Side-chain changes in a minibinder for a Croceimicrobium sensor protein

The target is the sensor of an ECF-type sigma factor from Croceimicrobium, possibly a single domain of it.

Target sequence: MKKLLFLSSLFLFGFIVNAQPEDFKKVEAYKTKFITDELDLSPEEAQKFWPVYNEYNKKLNELHQKRMEGMSRREVHDKWDELDDATLEKIALEELQNQKKIAELKLEYYDKFKAALGSRKAATFYRIEIEFHRRLMESLGRRRGRP

Starting binder sequence: DDDIDELVELMIELAEEDFEEKNFDPDLVDEFFDAIADIIDENDNYRDQKERVREAFEDFEENGKDDDGVGGGFRQVIFFLLQAFEDLAESEYD

The predicted pose of the binder on its target:
């Protein structure tokens, strides 16, 4: 019976740790709900879709983070006329390569979304993600401009 | 819609909680989001909005001094927003 009490104590400790103040996952849950509702995902479709989406989103975020590394945008803008040709070429080519990698990622994952949802919902997903972002920007703009 | 407005309020609350934990003034978070709203209102296209928002974030980090935490609440919110601006900018017609 000591092992059962010990396992119960470990289980309760795990729940206490997991009950910490809310984290960023609640923010992502709003996006999850929006996509689920707009795609009209069945429970079966959701089980297939979300693991693929989470993998896709992680890779997409990594590419965006790399795009943000290096000389700051303000420095590039302010010093553009002072940079030598080799530096300008490097900046331009790195941006084009990042755009290419993002497009290739989206094409790769379209096939996986199609396998999970079929062609109609896979194509619709890319439109819905843009719509979510557009609505987010509209809400941010309304914070100060509301009559 | 109301769900998106609730999401924005949640993002602001998480950023304010992060500032309070670091003993920074959480009113600076409200000032930052007010600046974001101004950028959206003052710029007609997503590429300009993206550039201005990134500059505002760089300025904010520079003035924040002790951003010791990788992936802090404020920083997670900012990356979430920047992804949205990047995605919209890539979808925009010139």
């Amino acid at each position: 019976m000591k092992k059962l009490l010990f396992l119960s104590s470990l289980f309760l400790f795990g729940f206490i740790v997991n009950a910490q103040p809310e984290d960023f996952k609640k923010v992502e849950a709003y996006k999850t709900k929006f996509i689920t509702d707009e795609l009209d995902l069945s429970p079966e479709e959701a089980q297939k879709f979300w693991p693929v989406y989470n993998e896709y989103n992680k890779k997409l975020n990594e590419l965006h983070q790399k795009r943000m590394e290096g000389m700051s945008r303000r420095e590039v803008h302010d010093k553009w006329d002072e940079l030598d040709d080799a530096t300008l070429e490097k900046i331009a080519l790195e941006e084009l390569q990042n755009q290419k990698k993002i497009a290739e990622l989206k094409l790769e994952y379209y096939d996986k979304f199609k396998a999970a949802l079929g062609s109609r919902k896979a194509a619709t997903f890319y439109r819905i993600e843009i719509e979510f972002h557009r609505r987010l920007m509209e809400s941010l703009g309304r914070r100060r401009g509301r009559p | 819609d109301d769900d998106i407005d609730e999401l924005v309020e949640l993002m602001i609350e998480l950023a304010e909680e992060d500032f309070e934990e670091k003993n920074f003034d959480p009113d600076l978070v409200d000032e930052f989001f007010d600046a974001i709203a101004d950028i959206i209102d003052e710029n007609d296209n997503y590429r300009d909005q993206k550039e201005r928002v990134r500059e505002a974030f760089e300025d904010f980090e520079e003035n924040g001094k002790d951003d010791d935490g990788v992936g802090g609440g404020f920083r997670q919110v900012i990356f979430f927003l920047l992804q949205a601006f990047e995605d919209l900018a890539e979808s925009e017609y010139d």

All structures and binding effects described here are computed, and none has been measured.

Q: What do the substitutions D38S and E86A do to the starting binder?

A: Predicted binding is about the same. Ser38, in binder helix 2, gives up aspartate's salt bridge with target Arg144. Ala86, in helix 4, still touches target His64 but loses the bridge to Arg67. Both charge pairs appear dispensable, and the starting binder remains the parent, meaning the best design so far.

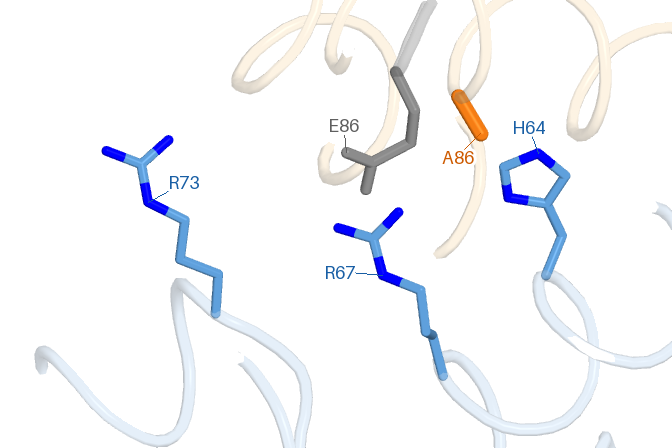
E86A beside target His64, Arg67 and Arg73, with the old side chain gray, the new one orange and target residues blue. Here and below, any dashes link polar atoms that lie close in one sampled model; a bond that most other predictions lack is treated as absent in the text.

Q: How does the binder fare with I4F and E86F?

A: Predicted affinity rises. In binder helix 1, Phe4 keeps isoleucine's contacts with target Phe132, Arg135 and Leu136, and adds Phe34 and a backbone hydrogen bond to Ser139. Phe86 trades its salt bridge for packing against target Arg67 and Met68, while retaining His64. Broader nonpolar contact is a plausible reason, though neither substitution can be credited alone. Both pass into the new parent.

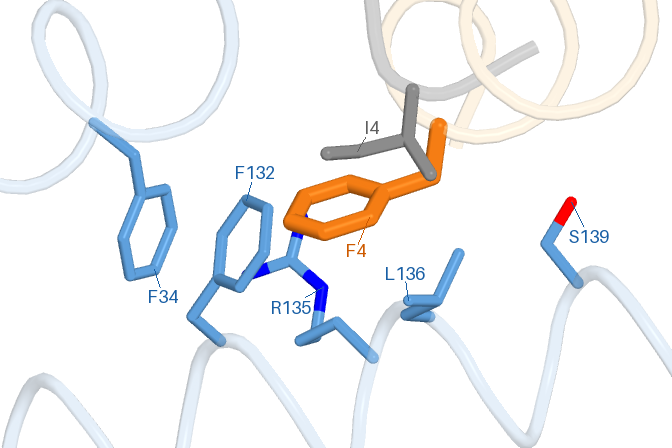
I4F with target Phe34, Phe132, Arg135, Leu136 and Ser139.

Q: What follows from D3L and A37S?

A: The modelled interaction holds steady. Binder Asp3 only grazes target Tyr30 and Lys33, whereas leucine rests against both and Phe34. Binder Ala37 also makes little contact, while serine hydrogen-bonds to the target's Leu140 backbone and meets Arg144. These additions bring no net gain, so the parent stays.

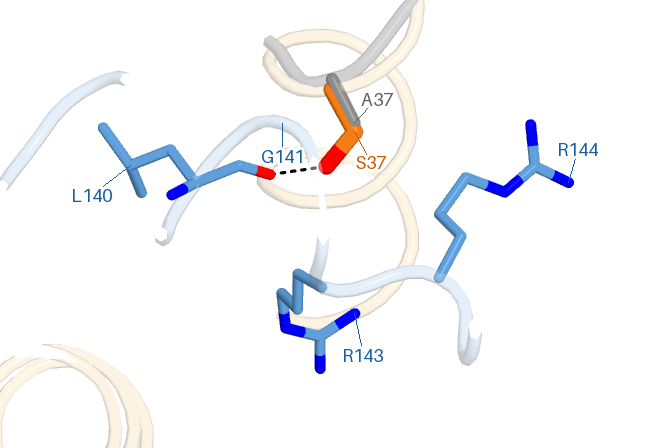
A37S near target Leu140, Gly141, Arg143 and Arg144.

Q: What happens with F4Y and E58Q?

A: Predicted binding is much weaker, and both are discarded. Binder Tyr4 loses target Leu136, perhaps because its hydroxyl suits this largely nonpolar patch poorly. In binder helix 3, Glu58 hydrogen-bonds to target Ser72 and the Arg73 backbone, but neutral glutamine only brushes Met68 and Ser72. Either substitution could be responsible.

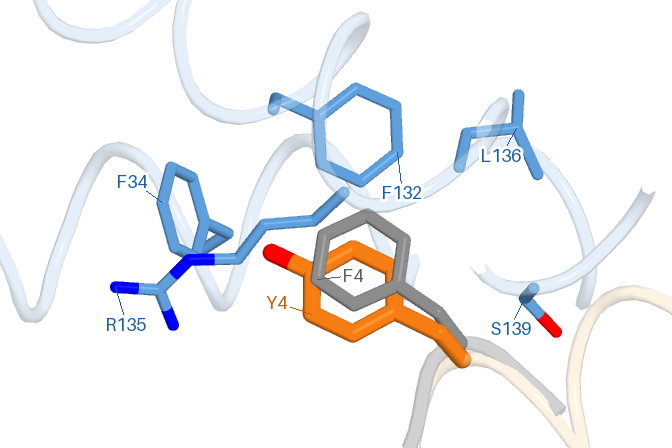
F4Y among target Phe34, Phe132, Arg135, Leu136 and Ser139.

Q: How do L14I and R52L compare with the parent?

A: They are predicted to be harmless but no help, and are not kept. In binder helix 1, Ile14 retains leucine's contact with target Asp23 and loses Phe24. In helix 3, Leu52 drops arginine's faint contact with target His77.

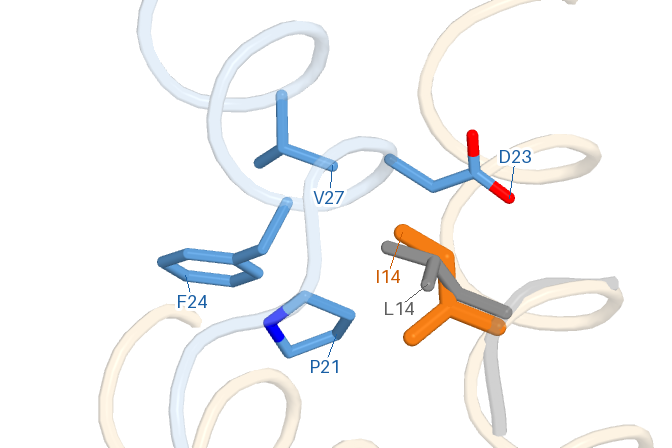
L14I alongside target Pro21, Asp23, Phe24 and Val27.

Q: What is the effect of N63L with E90D?

A: Predicted affinity barely moves, leaving the parent in place. Binder position 63 has no lasting target contact as either residue. In helix 4, Asp90 keeps glutamate's salt bridge with target Arg67 and its proximity to the like-charged Glu95, but the shorter side chain no longer reaches Gln99.

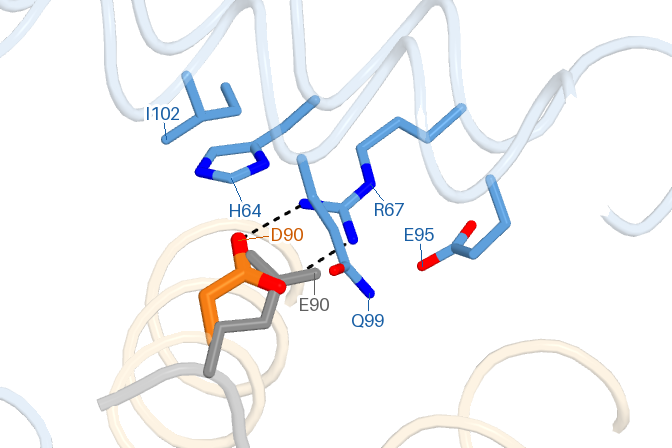
E90D with target His64, Arg67, Glu95, Gln99 and Ile102.

Q: And F57M together with D68Y?

A: The design is level with the parent by the score and is set aside. In binder helix 3, Phe57 lies against target Met68, a contact that methionine does not maintain. Binder loop position 68 engages the target as neither aspartate nor tyrosine.

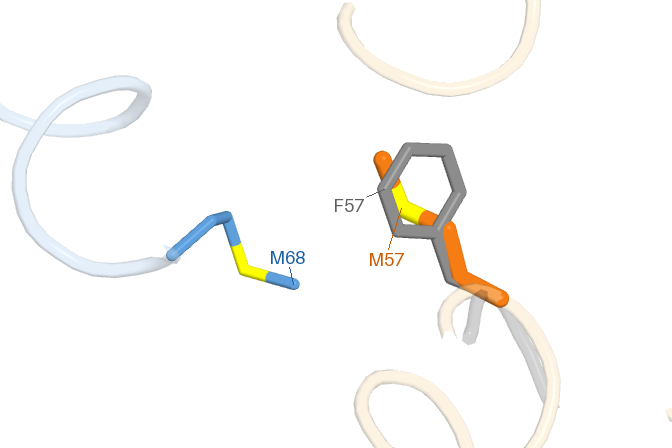
F57M next to target Met68.

Q: What comes of R52H and E58D in binder helix 3?

A: Predicted binding is essentially unchanged, and so is the parent. His52 loses arginine's light touch on target His77. Asp58 gives up the hydrogen bond to target Ser72 but still contacts it and bonds to the Arg73 backbone. Unlike glutamine, it preserves the negative charge beside this arginine-rich loop, which may explain why it is tolerated.

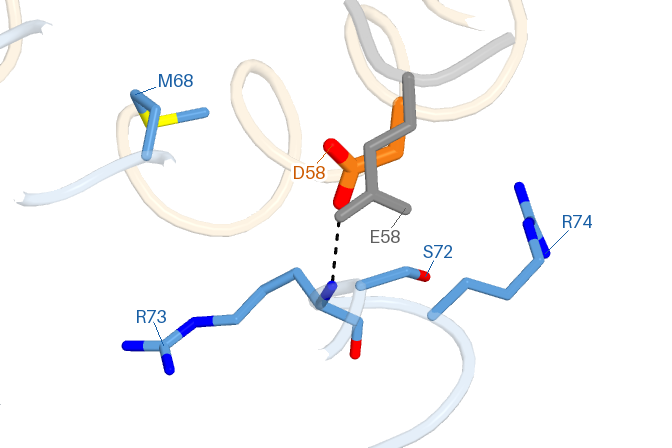
E58D facing target Met68, Ser72, Arg73 and Arg74.

Q: How does the interface respond to E6K and Q76N?

A: The modelled interaction is about as strong as before, and neither is adopted. In binder helix 1, Lys6 stays against target Tyr30 without glutamate's hydrogen bond. In helix 4, Asn76 touches target Phe24 as glutamine does. The Tyr30 hydrogen bond thus looks optional.

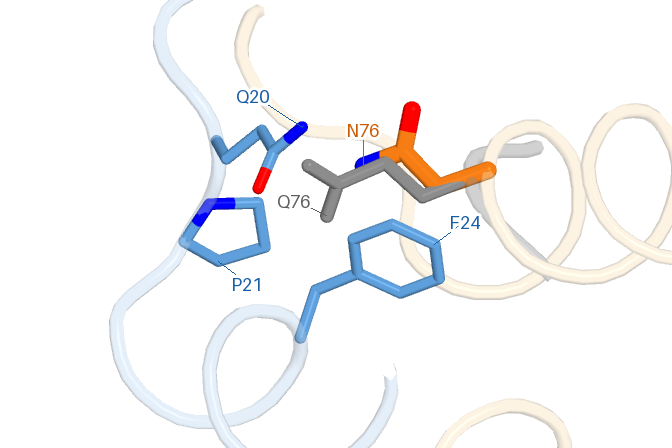
Q76N near target Gln20, Pro21 and Phe24.

Q: What about L14M with F79L?

A: Predicted affinity stays level, so the parent stands. Binder Met14 keeps leucine's contacts with target Asp23 and Phe24, and Leu79 in helix 4 meets target Gln65 as phenylalanine does. Both sites seem to accept more than one nonpolar shape.

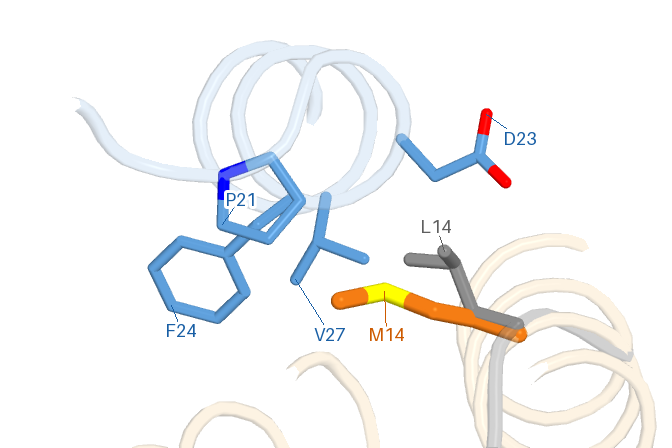
L14M beside target Pro21, Asp23, Phe24 and Val27.

Q: What results from pairing Q76A with E90D?

A: The pair is predicted to be neutral and is not carried forward. Binder Ala76 retains target Phe24 and also touches Asp23, suggesting that glutamine's amide is unnecessary. Binder Asp90 again holds target Arg67 and lets go of Gln99.

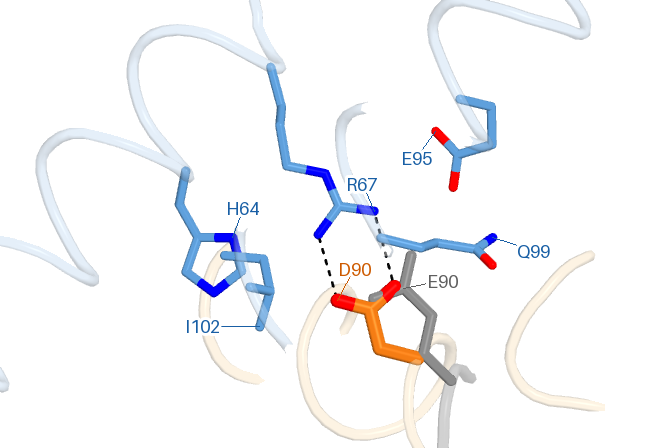
E90D amid target His64, Arg67, Glu95, Gln99 and Ile102.

Q: What if K50A accompanies E90D?

A: Predicted binding matches the parent's, and the parent is retained. In binder helix 3, alanine removes both Lys50's salt bridge with target Glu95 and its likely repulsion from Arg67. Binder Arg47 takes up both interactions, which may mask the change. Asp90 behaves as before.

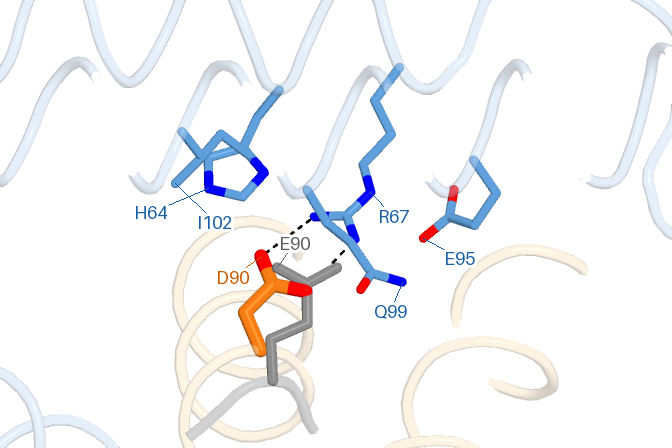
E90D and the surrounding target His64, Arg67, Glu95, Gln99 and Ile102.

Q: How does a design with G71A and D87E perform?

A: It roughly ties by the score and does not replace the parent. In a binder loop, Ala71 loses glycine's marginal contact with target Gln20. In helix 4, Glu87 keeps aspartate's salt bridge to target Lys106 and hydrogen bond to His64. It gains packing on Leu60 and avoids the like-charged Glu129, but loses the hydrogen bond to His133.

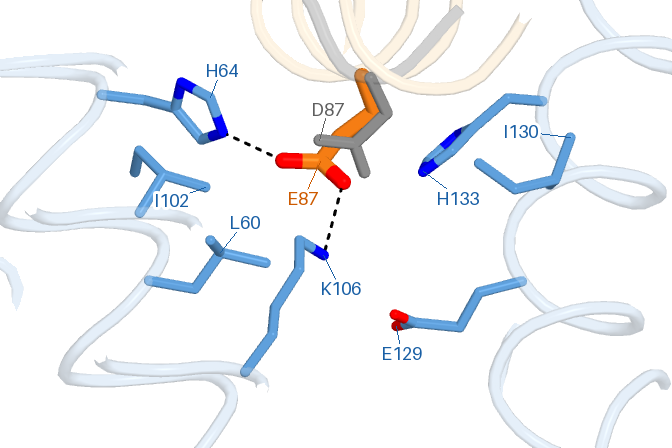
D87E with target Leu60, His64, Lys106, Glu129 and His133.

Q: What do E51Q and L81I change?

A: Predicted affinity hardly differs, and neither is kept. In binder helix 3, Gln51 forfeits glutamate's salt bridge to target Arg73 and hydrogen bond to His77. In helix 4, Ile81 keeps leucine's contact with target Leu140 but not Leu136. The contacts do not explain why these losses cost so little.

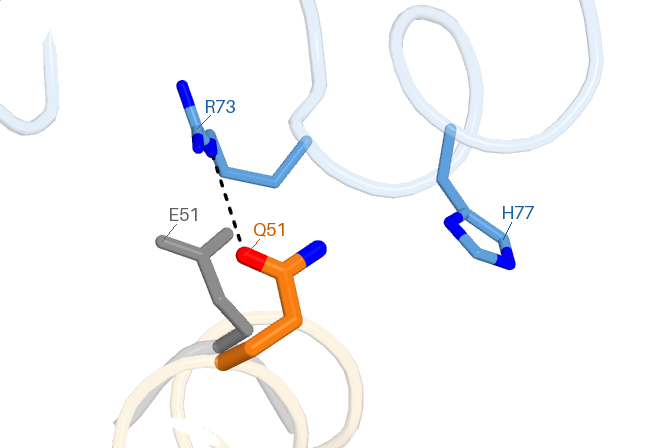
E51Q opposite target Arg73 and His77.

Q: What does F74N do in combination with E90D?

A: The modelled interaction gets stronger, and this design becomes the parent. Position 74, in binder helix 4, has no persistent target contact before or after, and Asp90 again keeps target Arg67 while losing Gln99. Elsewhere, binder Met11 gains target Leu136 and Ala37 gains Leu140, though other contacts disappear. Since E90D brings no gain with its earlier partners, F74N may act indirectly, but it is never tested alone and the contacts leave the cause unclear.

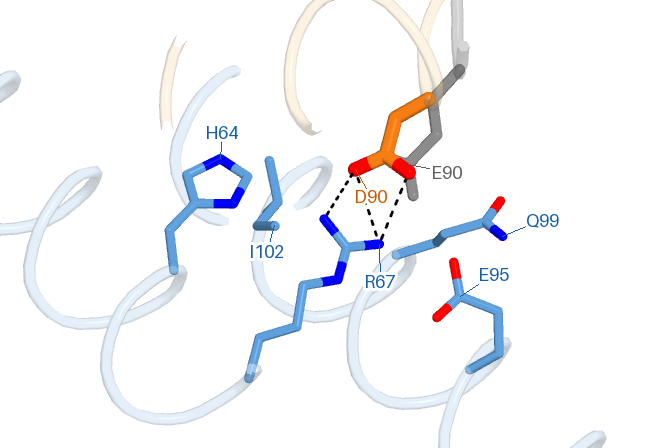
E90D shown against target His64, Arg67, Glu95, Gln99 and Ile102.

Q: Where do L7F and I40A lead?

A: Predicted affinity falls sharply, and both are dropped. In binder helix 1, Phe7 keeps leucine's contacts with target Val27, Tyr30 and Phe132 but loses Leu136. In helix 2, Ile40 lies on target Met137 and Gly141, whereas alanine touches Glu138. The binder shifts, and its backbone hydrogen bonds to target Ser139 are lost. Crowding at 7, an unfilled space at 40, or both may unseat it.

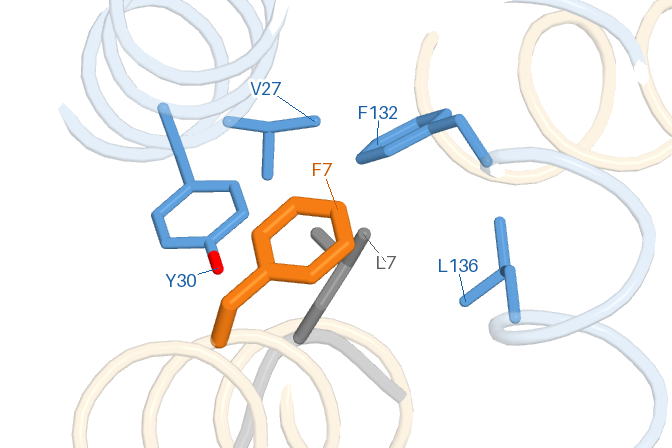
L7F among target Val27, Tyr30, Phe132 and Leu136.

Q: How do F4M and Q83E play out?

A: Predicted binding is about equal, and the parent stays. Binder Met4 loses target Phe34 but, unlike tyrosine, keeps Leu136, so a ring seems inessential. In helix 4, Glu83 loses glutamine's hydrogen bond to target Asn57 while still bonding to Asn61. Its new salt bridge with target Lys31 may be offset by the nearby Glu129.

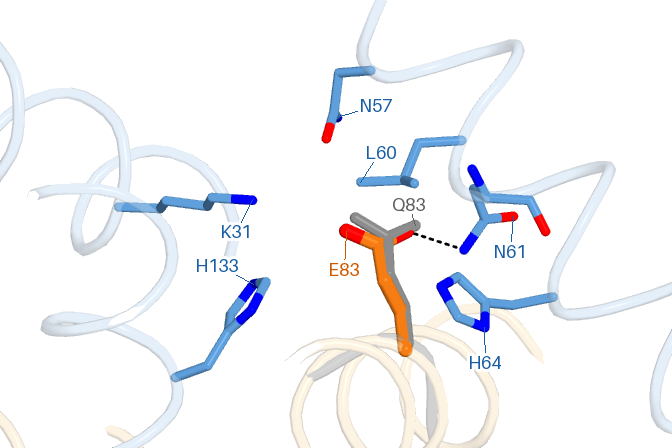
Q83E with target Lys31, Asn57, Leu60, Asn61, His64 and His133.

The best design overall carries I4F, F74N, E86F and E90D. It is far superior to the starting binder by the score, and its interface is predicted with confidence.

Final binder sequence: DDDFDELVELMIELAEEDFEEKNFDPDLVDEFFDAIADIIDENDNYRDQKERVREAFEDFEENGKDDDGVGGGNRQVIFFLLQAFFDLADSEYD

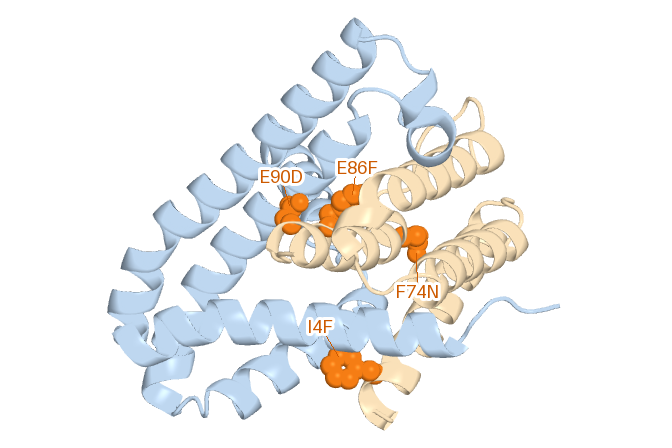
The whole final complex, with the target pale blue, the binder pale orange and the side chains that differ from the start as orange spheres.

The predictions favor a nonpolar core against target Val27, Phe132, Leu136, Met137 and Leu140. In the binder, this means phenylalanine or methionine at 4, leucine at 7 and isoleucine at 40, supported by the unvaried Met11, Phe80, Phe85 and Leu88. Phenylalanine at 86 extends the packing to target Arg67 and Met68.

Around that core, the models favor an acidic binder residue at 58 for the target's Ser72 to Arg74 loop, glutamine or glutamate at 83 for target Asn61, and acids at 87 and 90 for target Lys106 and Arg67. Binder Asn74 is favored in combination with Asp90, despite making no steady contact. Binder positions 14, 52, 76 and 79 are permissive, and several salt bridges appear expendable. The combinations to avoid are F4Y with E58Q and L7F with I40A, each predicted to weaken binding greatly.